The target was a bacterial SnoaL-like domain-containing protein, of which the sequence used may represent a single domain. Its modelled site lay mostly on loops and strands and combined acidic residues with a patch of proline, aromatic and aliphatic side chains.

Target sequence: MHPFRSAVEARDAAAVEALLADDVVFVSPVAFPPYPGKAITAAILRGALRVFEDFRYVREIAGERDHALVFEATVGGKQVTGCDFLHLDEDGLIDEVMVMVRPLSGANALAEAMGAQFDQIRREAAAQA

Starting antibody Fv: VH: QVQLVQSGAEVKKPGASVKVSCKASGYTFTRGYINWMRQAPGQGLEWMGWIYPKNGETTYADKFQGRVTFTLDTSISTAYMELSRLRSDDTAVYYCARSSKKVRSLEYWGQGTLVTVSS VL: DVVMTQSPLSLPVTLGQPASISCRSSQSLLDRKGYNYVHWYLQKPGQSPQLLIYLAEWRASGVPDRFSGSGSGTDFTLKISRVEAEDVGVYYCMQSLDTPYTFGQGTKLEIK

In silico complex, binder last:
Amino acid sequence: MHPFRSAVEARDAAAVEALLADDVVFVSPVAFPPYPGKAITAAILRGALRVFEDFRYVREIAGERDHALVFEATVGGKQVTGCDFLHLDEDGLIDEVMVMVRPLSGANALAEAMGAQFDQIRREAAAQA
Amino acid sequence: QVQLVQSGAEVKKPGASVKVSCKASGYTFTRGYINWMRQAPGQGLEWMGWIYPKNGETTYADKFQGRVTFTLDTSISTAYMELSRLRSDDTAVYYCARSSKKVRSLEYWGQGTLVTVSS
Amino acid sequence: DVVMTQSPLSLPVTLGQPASISCRSSQSLLDRKGYNYVHWYLQKPGQSPQLLIYLAEWRASGVPDRFSGSGSGTDFTLKISRVEAEDVGVYYCMQSLDTPYTFGQGTKLEIK
Repeated sequence: MHPFRSAVEARDAAAVEALLADDVVFVSPVAFPPYPGKAITAAILRGALRVFEDFRYVREIAGERDHALVFEATVGGKQVTGCDFLHLDEDGLIDEVMVMVRPLSGANALAEAMGAQFDQIRREAAAQA
Repeated sequence: QVQLVQSGAEVKKPGASVKVSCKASGYTFTRGYINWMRQAPGQGLEWMGWIYPKNGETTYADKFQGRVTFTLDTSISTAYMELSRLRSDDTAVYYCARSSKKVRSLEYWGQGTLVTVSS
Repeated sequence: DVVMTQSPLSLPVTLGQPASISCRSSQSLLDRKGYNYVHWYLQKPGQSPQLLIYLAEWRASGVPDRFSGSGSGTDFTLKISRVEAEDVGVYYCMQSLDTPYTFGQGTKLEIK
């Protein structure tokens, strides 16, 4: 089990952030441009934890430098199934977090809920400085 | 805190070589690239190349190929730039700077090392 | 090599007024993943350059929010919403899509 799973399940934002490379990239399930940098990635992950209800990981597939963590959650009254894809750099730090979700109605609910959070996310990222 | 501390100013004659050091601290030295730039008096910035401390891989700008060599001493987290067959137009401030692998911006800069080449 | 062209090269500004600096590249700096590999630096008098904006639009740590970057492909802009005395210096854009990495000529910002 990758430490990211246990950190997220414990809701330990500091432990999650400690696993990220400084140049980590967050690839959103609902917006095309990637979000580059540790401060913004950590803030997005904190925002995601605020919008997901009944979040749990249900399956983990581990490769050498790639981990897939399948989750189930509710957002805006809609059930979602998603996957957190983690890529690890040569030192074992996470340099990419890519998230995919289904179904379409759940993804739309997620986009709306995260959109409502994004001013706070930007403020949190700026405060990391 | 990430810091890059460079060696002191040097005065050289044409035809000589100079070796500038760049000591890194505040991060894991093998994480990221050390880039070298120069800036002639009153002029803009010019990228000379980079070295990757993880594996020693180098890339040199064509203008400097054959005259510049980047080396490392990882035991003291230090990068070196050696420029040979110096000419008066090599007079410049030389900078090292760290970049990350994915973003490739020059996040942290050394203080600069003035190299003066005069007869 | 990718040529980076800045304008203006000299930018006198009244304190508190906005400033804008343009950078054009000789070829697109946008990669397949949606990154524009252009970065902005400020070199204050007597100092080393410091990173302001990376990947066209993202502020570096500690950079005030009056600095913003925009653009895509070949045309990029750095804006300062209200110029302060500490903003004096030479601004450079740089591309890092392809080696050799290349800088613009610099824009000297001065207070009138």

Nothing was measured in the laboratory: all structures and outcomes here were predicted by computation. Residues are numbered sequentially along each chain, not by an antibody convention. Each candidate was compared with the parent sequence, meaning the best design up to that point.

## Candidate 1: heavy-chain position 31

Mutation of heavy-chain Arg31 to Ile was strongly disfavored by the calculation. In the parent sequence, this CDR-H1 arginine formed salt bridges with target Asp89 and Asp91. The mutant could not be placed reliably, but a short, nonpolar isoleucine cannot pair with carboxylates, which probably accounted for the loss.

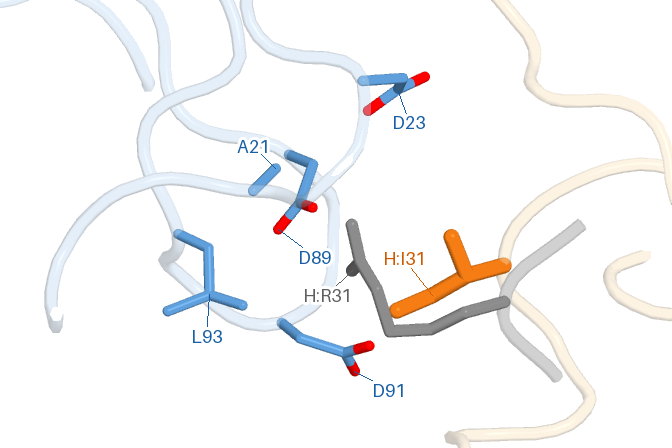
Heavy-chain Arg31 (gray) to Ile (orange), with target Ala21, Asp23, Asp89, Asp91 and Leu93 in blue. Dashes in these pictures mark polar contacts in a single prediction; the text goes by what most predictions agree on, which may be fewer bonds.

## Candidate 2: heavy-chain position 31

The calculation also strongly disfavored heavy-chain Arg31 to Asn. No dependable binding geometry emerged. Asparagine can donate hydrogen bonds but lacks the charge and reach of arginine, suggesting that polarity alone was not enough for target Asp89 and Asp91.

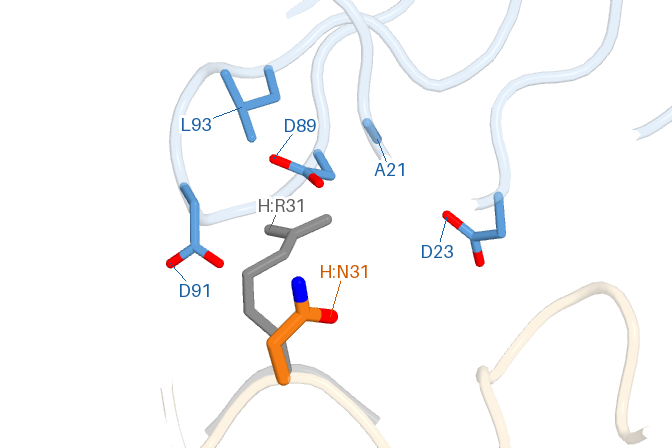
Heavy-chain Arg31 to Asn, shown with target Asp23, Asp89 and Asp91.

## Candidate 3: light-chain position 58

Light-chain Trp58 to Phe, in CDR-L2, was disfavored. The tryptophan had rested against target Tyr35, Pro36 and Ile40, whereas the placement of the mutant was uncertain. Phenylalanine remains aromatic, but its smaller ring may have covered this nonpolar patch less fully.

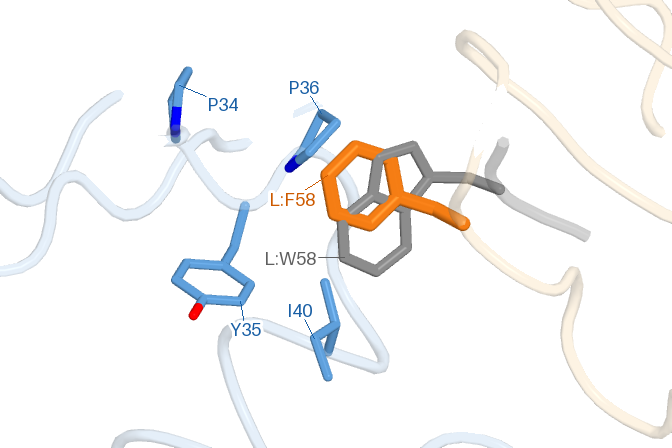
Light-chain Trp58 to Phe beside target Pro34, Tyr35, Pro36 and Ile40.

## Candidate 4: light-chain positions 32 and 58

Combining light-chain Arg32 to Ser with light-chain Trp58 to Phe was likewise disfavored. Arg32, in CDR-L1, had made no consistent contact with the target, and the new model was too uncertain to assign contacts. The outcome resembled that of the Trp58 mutation alone, so the serine gave no sign of compensating for the smaller ring.

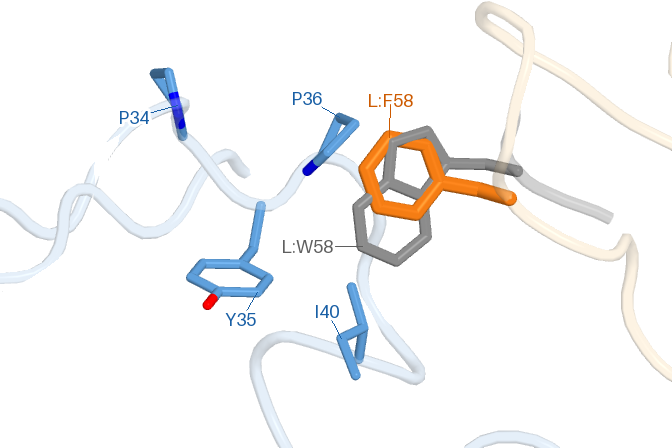
The light-chain Trp58 to Phe mutation of this pair, with target Tyr35, Pro36 and Ile40.

## Candidate 5: light-chain position 33

The calculation disfavored light-chain Lys33 to Ser. This CDR-L1 lysine had only grazed target Pro34, and the mutant had no well-defined pose, so the contacts did not explain the result. Removing a positive charge near an acidic target may have contributed.

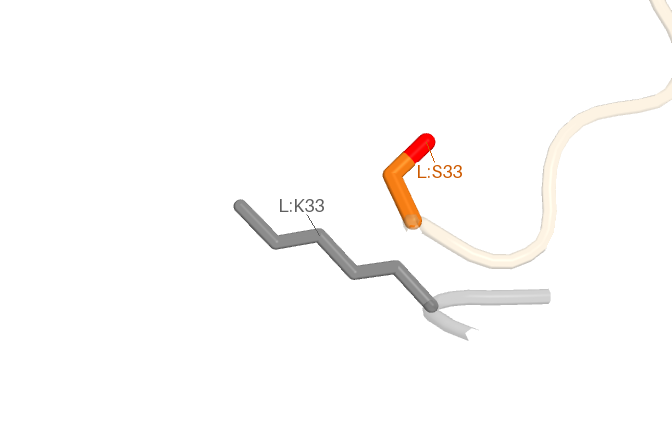
Light-chain Lys33 to Ser, with no target residue near enough to be drawn.

## Candidate 6: heavy-chain position 54

Heavy-chain Lys54 to Arg was favored by the calculation and entered the parent sequence. At this CDR-H2 position, both side chains lay against target Glu90 and formed a salt bridge with target Asp91. As the partners were unchanged, the gain may have reflected geometry, since the flat guanidinium group of arginine offers more ways to hydrogen-bond with a carboxylate than the amine of lysine.

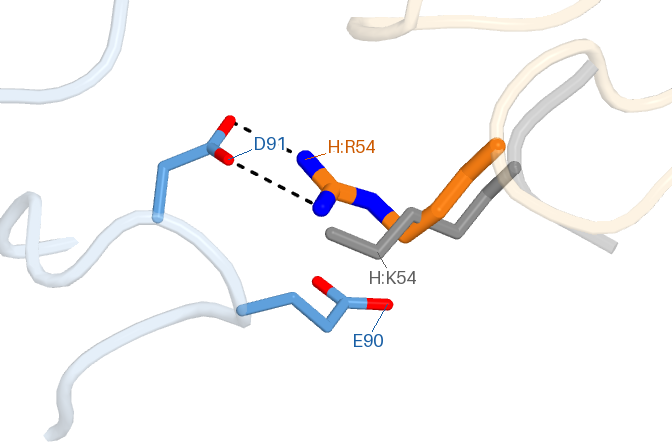
Heavy-chain Lys54 to Arg next to target Glu90 and Asp91.

## Candidate 7: heavy-chain positions 54 and 102

Together, heavy-chain Arg54 to Phe and Lys102 to Thr were strongly disfavored. In the parent sequence, Arg54 paired with target Asp91. Lys102, in CDR-H3, made a backbone hydrogen bond to target Asp23, lay along Asp23 and Asp95, and formed a salt bridge with Glu96. The double mutant could not be positioned with confidence. Loss of positive charge facing these acids was a likely cause, although the share of each mutation was unresolved.

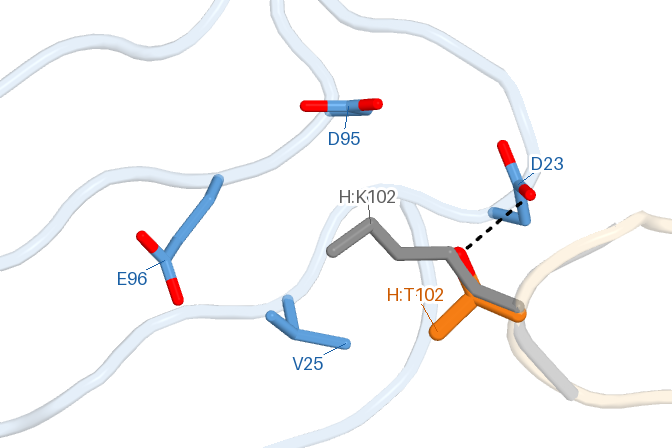
Heavy-chain Lys102 to Thr among target Asp23, Val25, Asp95 and Glu96.

## Candidate 8: light-chain position 32

Light-chain Arg32 to Tyr was neutral in the calculation and was not retained. The arginine had only brushed target Phe32, and the tyrosine found no lasting partner. This tolerance of very different side chains was consistent with a position at the margin of the interface.

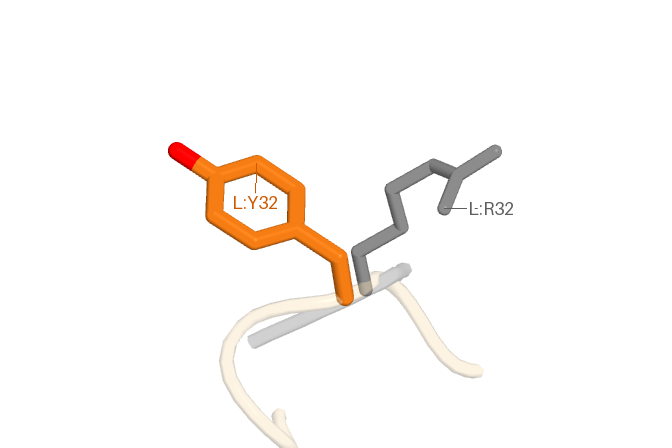
Light-chain Arg32 to Tyr, with no target residue within drawing distance.

## Candidate 9: heavy-chain 102 and light-chain 35

Heavy-chain Lys102 to Arg with light-chain Tyr35 to His was neither favored nor disfavored, leaving the parent sequence unchanged. Arg102 kept the contacts with target Asp23 and Asp95, moved its salt bridge from Glu96 to Asp95, and added a hydrogen bond to the Asp95 backbone. In CDR-L1, His35 still touched target Val25 and Pro34 but no longer reached Pro36. The mutations may each have been neutral, or their effects may have cancelled.

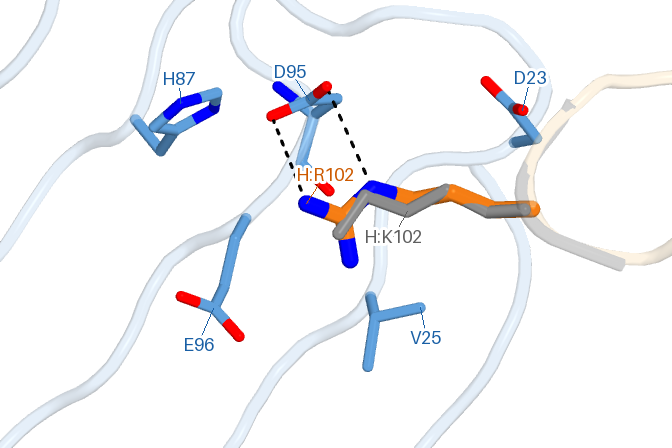
Heavy-chain Lys102 to Arg with target Asp23, Val25, His87, Asp95 and Glu96.

## Candidate 10: light-chain position 35

The calculation strongly favored light-chain Tyr35 to Leu, which was carried forward. The tyrosine had contacted target Val25, Pro34 and Pro36, whereas the leucine touched only Pro34. Elsewhere, heavy-chain Val103 gained a contact with target Asp23. The narrower footprint did not itself explain the improvement, but a compact aliphatic side chain may have let the neighboring loops settle more closely onto the target.

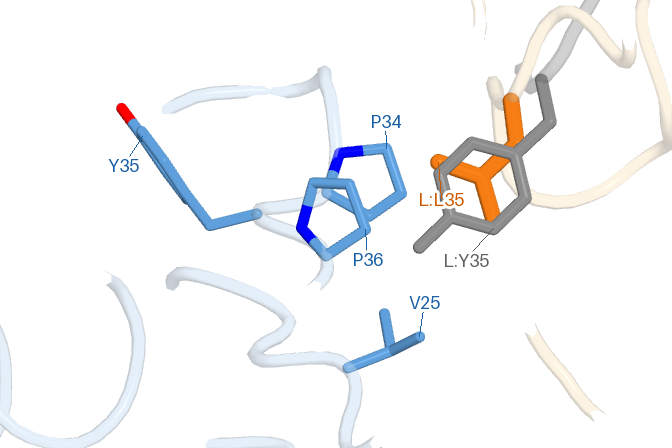
Light-chain Tyr35 to Leu facing target Val25, Pro34, Tyr35 and Pro36.

## Candidate 11: heavy-chain 103 and light-chain 54

Heavy-chain Val103 to Leu and light-chain Tyr54 to Leu were favored as a pair, and both joined the parent sequence. In CDR-H3, the longer Leu103 kept the contact with target Asp23 and extended to Pro36. The framework residue Tyr54 had lain against that proline and hydrogen-bonded to its backbone, while Leu54 made no persistent contact. Heavy-chain Lys102 also lost its salt bridge with target Glu96. The heavy chain thus appeared to take over some of the packing around Pro36, although neither mutation was tested alone.

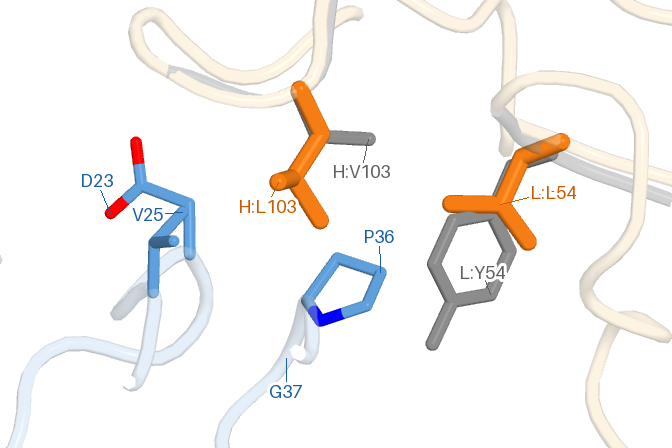
Heavy-chain Val103 to Leu and light-chain Tyr54 to Leu around target Asp23, Val25, Pro36 and Gly37.

## Candidate 12: light-chain position 58

Light-chain Trp58 to Leu was heavily disfavored by the calculation. Where tryptophan had spanned target Tyr35, Pro36 and Ile40, leucine reached only Pro36. Target Glu96 gained a salt bridge from heavy-chain Lys102 and packing from light-chain Lys33, but these did not make up the difference. Taken with the phenylalanine result, this suggested that the patch called for the broad face of an indole ring.

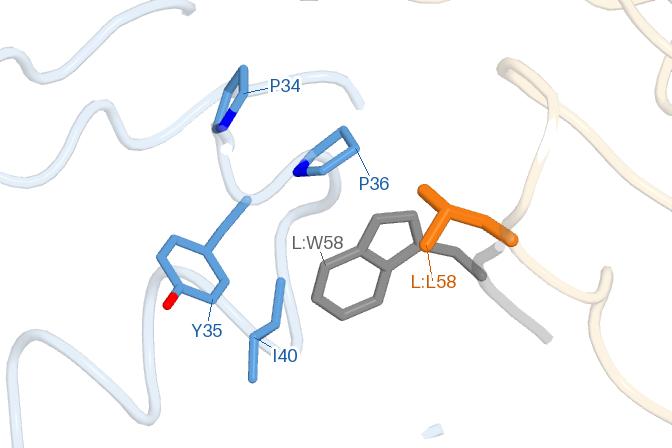
Light-chain Trp58 to Leu beside target Pro34, Tyr35, Pro36 and Ile40.

## Candidate 13: heavy-chain 31 and light-chain 33

The calculation disfavored heavy-chain Arg31 to Gln combined with light-chain Lys33 to Asn. Gln31 offered a hydrogen bond to target Asp91 in place of the salt bridges with Asp89 and Asp91. Lys33, which by this stage paired with target Glu96, gave way to an asparagine that merely skimmed target Phe32 and Pro34. Heavy-chain Lys102 regained its bridge with Glu96. The lost charge pairs probably outweighed that gain, but the cost could not be assigned to either mutation.

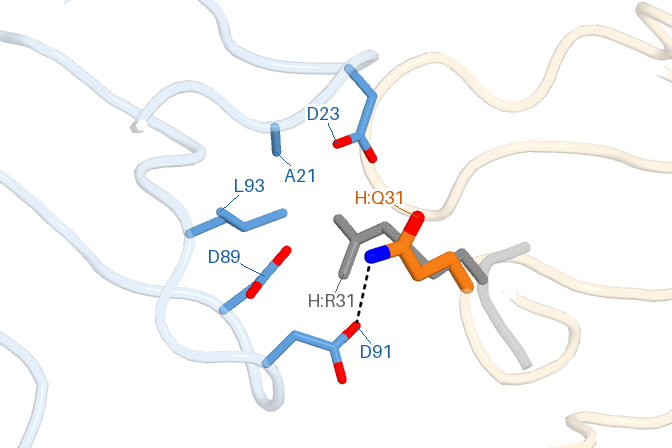
Heavy-chain Arg31 to Gln, shown with target Asp23, Asp89 and Asp91.

## Candidate 14: heavy-chain position 103

Mutation of heavy-chain Leu103 to Arg was strongly disfavored. The arginine stayed against target Asp23 without forming a salt bridge, and the contact with target Pro36 disappeared. Despite the nearby acid, this position seemed to suit a nonpolar side chain, perhaps because a bulky charged group was costly to bury unpaired.

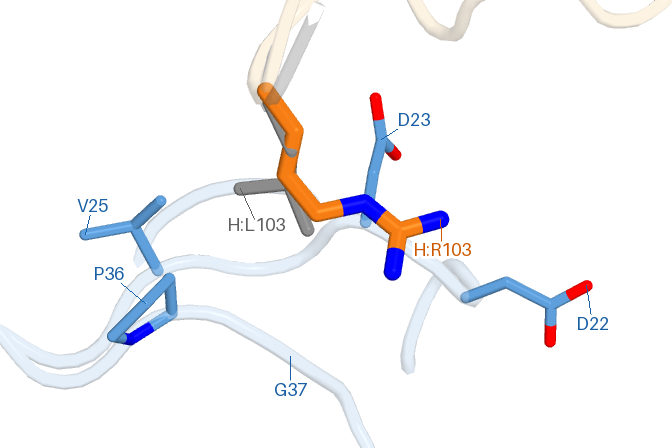
Heavy-chain Leu103 to Arg among target Asp22, Asp23, Val25, Pro36 and Gly37.

## Candidate 15: heavy-chain 100 and light-chain 33

The calculation was indifferent to heavy-chain Ser100 to Asn with light-chain Lys33 to Met, and neither was kept. In CDR-H3, Asn100 contacted target Asp23 as serine had. Met33 lay against target Glu96 without the former salt bridge, which heavy-chain Lys102 supplied instead. That exchange, together with the methionine contact, may have offset the lost charge.

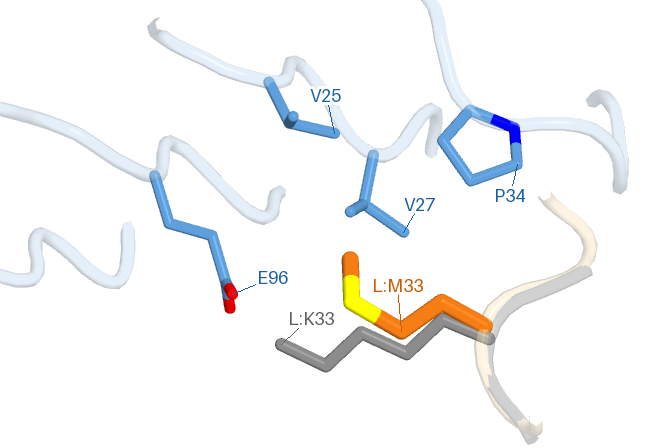
Light-chain Lys33 to Met near target Val25, Val27, Pro34 and Glu96.

## The final design and the preferences of the site

Candidate 11 ranked highest and was strongly favored over the starting design, with a confidently predicted interface. It carried heavy-chain Lys54 to Arg and Val103 to Leu, and light-chain Tyr35 to Leu and Tyr54 to Leu.

Final sequence: VH: QVQLVQSGAEVKKPGASVKVSCKASGYTFTRGYINWMRQAPGQGLEWMGWIYPRNGETTYADKFQGRVTFTLDTSISTAYMELSRLRSDDTAVYYCARSSKKLRSLEYWGQGTLVTVSS VL: DVVMTQSPLSLPVTLGQPASISCRSSQSLLDRKGLNYVHWYLQKPGQSPQLLILLAEWRASGVPDRFSGSGSGTDFTLKISRVEAEDVGVYYCMQSLDTPYTFGQGTKLEIK

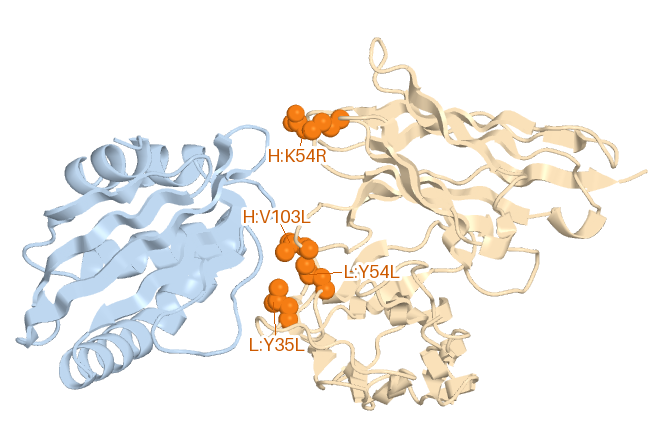
The final complex, with the target in pale blue, the binder in pale orange and the side chains that differ from the start as orange spheres.

The predictions favored long, positively charged side chains opposite the target loop from Asp89 to Asp91, with arginine the best residue tried at heavy-chain positions 31 and 54. Heavy-chain Tyr52 and Lys101 also engaged target Glu90 in the final model but were never varied. CDR-H3 held target Asp23 through backbone hydrogen bonds from Lys101 and Lys102, while target Glu96 could pair with either light-chain Lys33 or heavy-chain Lys102.

Around target Pro34, Tyr35, Pro36 and Ile40, the predictions favored nonpolar side chains of suitable size: tryptophan at light-chain 58, leucine at light-chain 35 and, as a pair, leucines at heavy-chain 103 and light-chain 54. Light-chain position 32 appeared to contribute little. The changes to avoid, according to the calculation, were an uncharged residue at heavy-chain 31, joint removal of the charges at heavy-chain 54 and 102, a smaller side chain at light-chain 58, serine at light-chain 33, and arginine at heavy-chain 103, where the acidic and nonpolar surfaces met.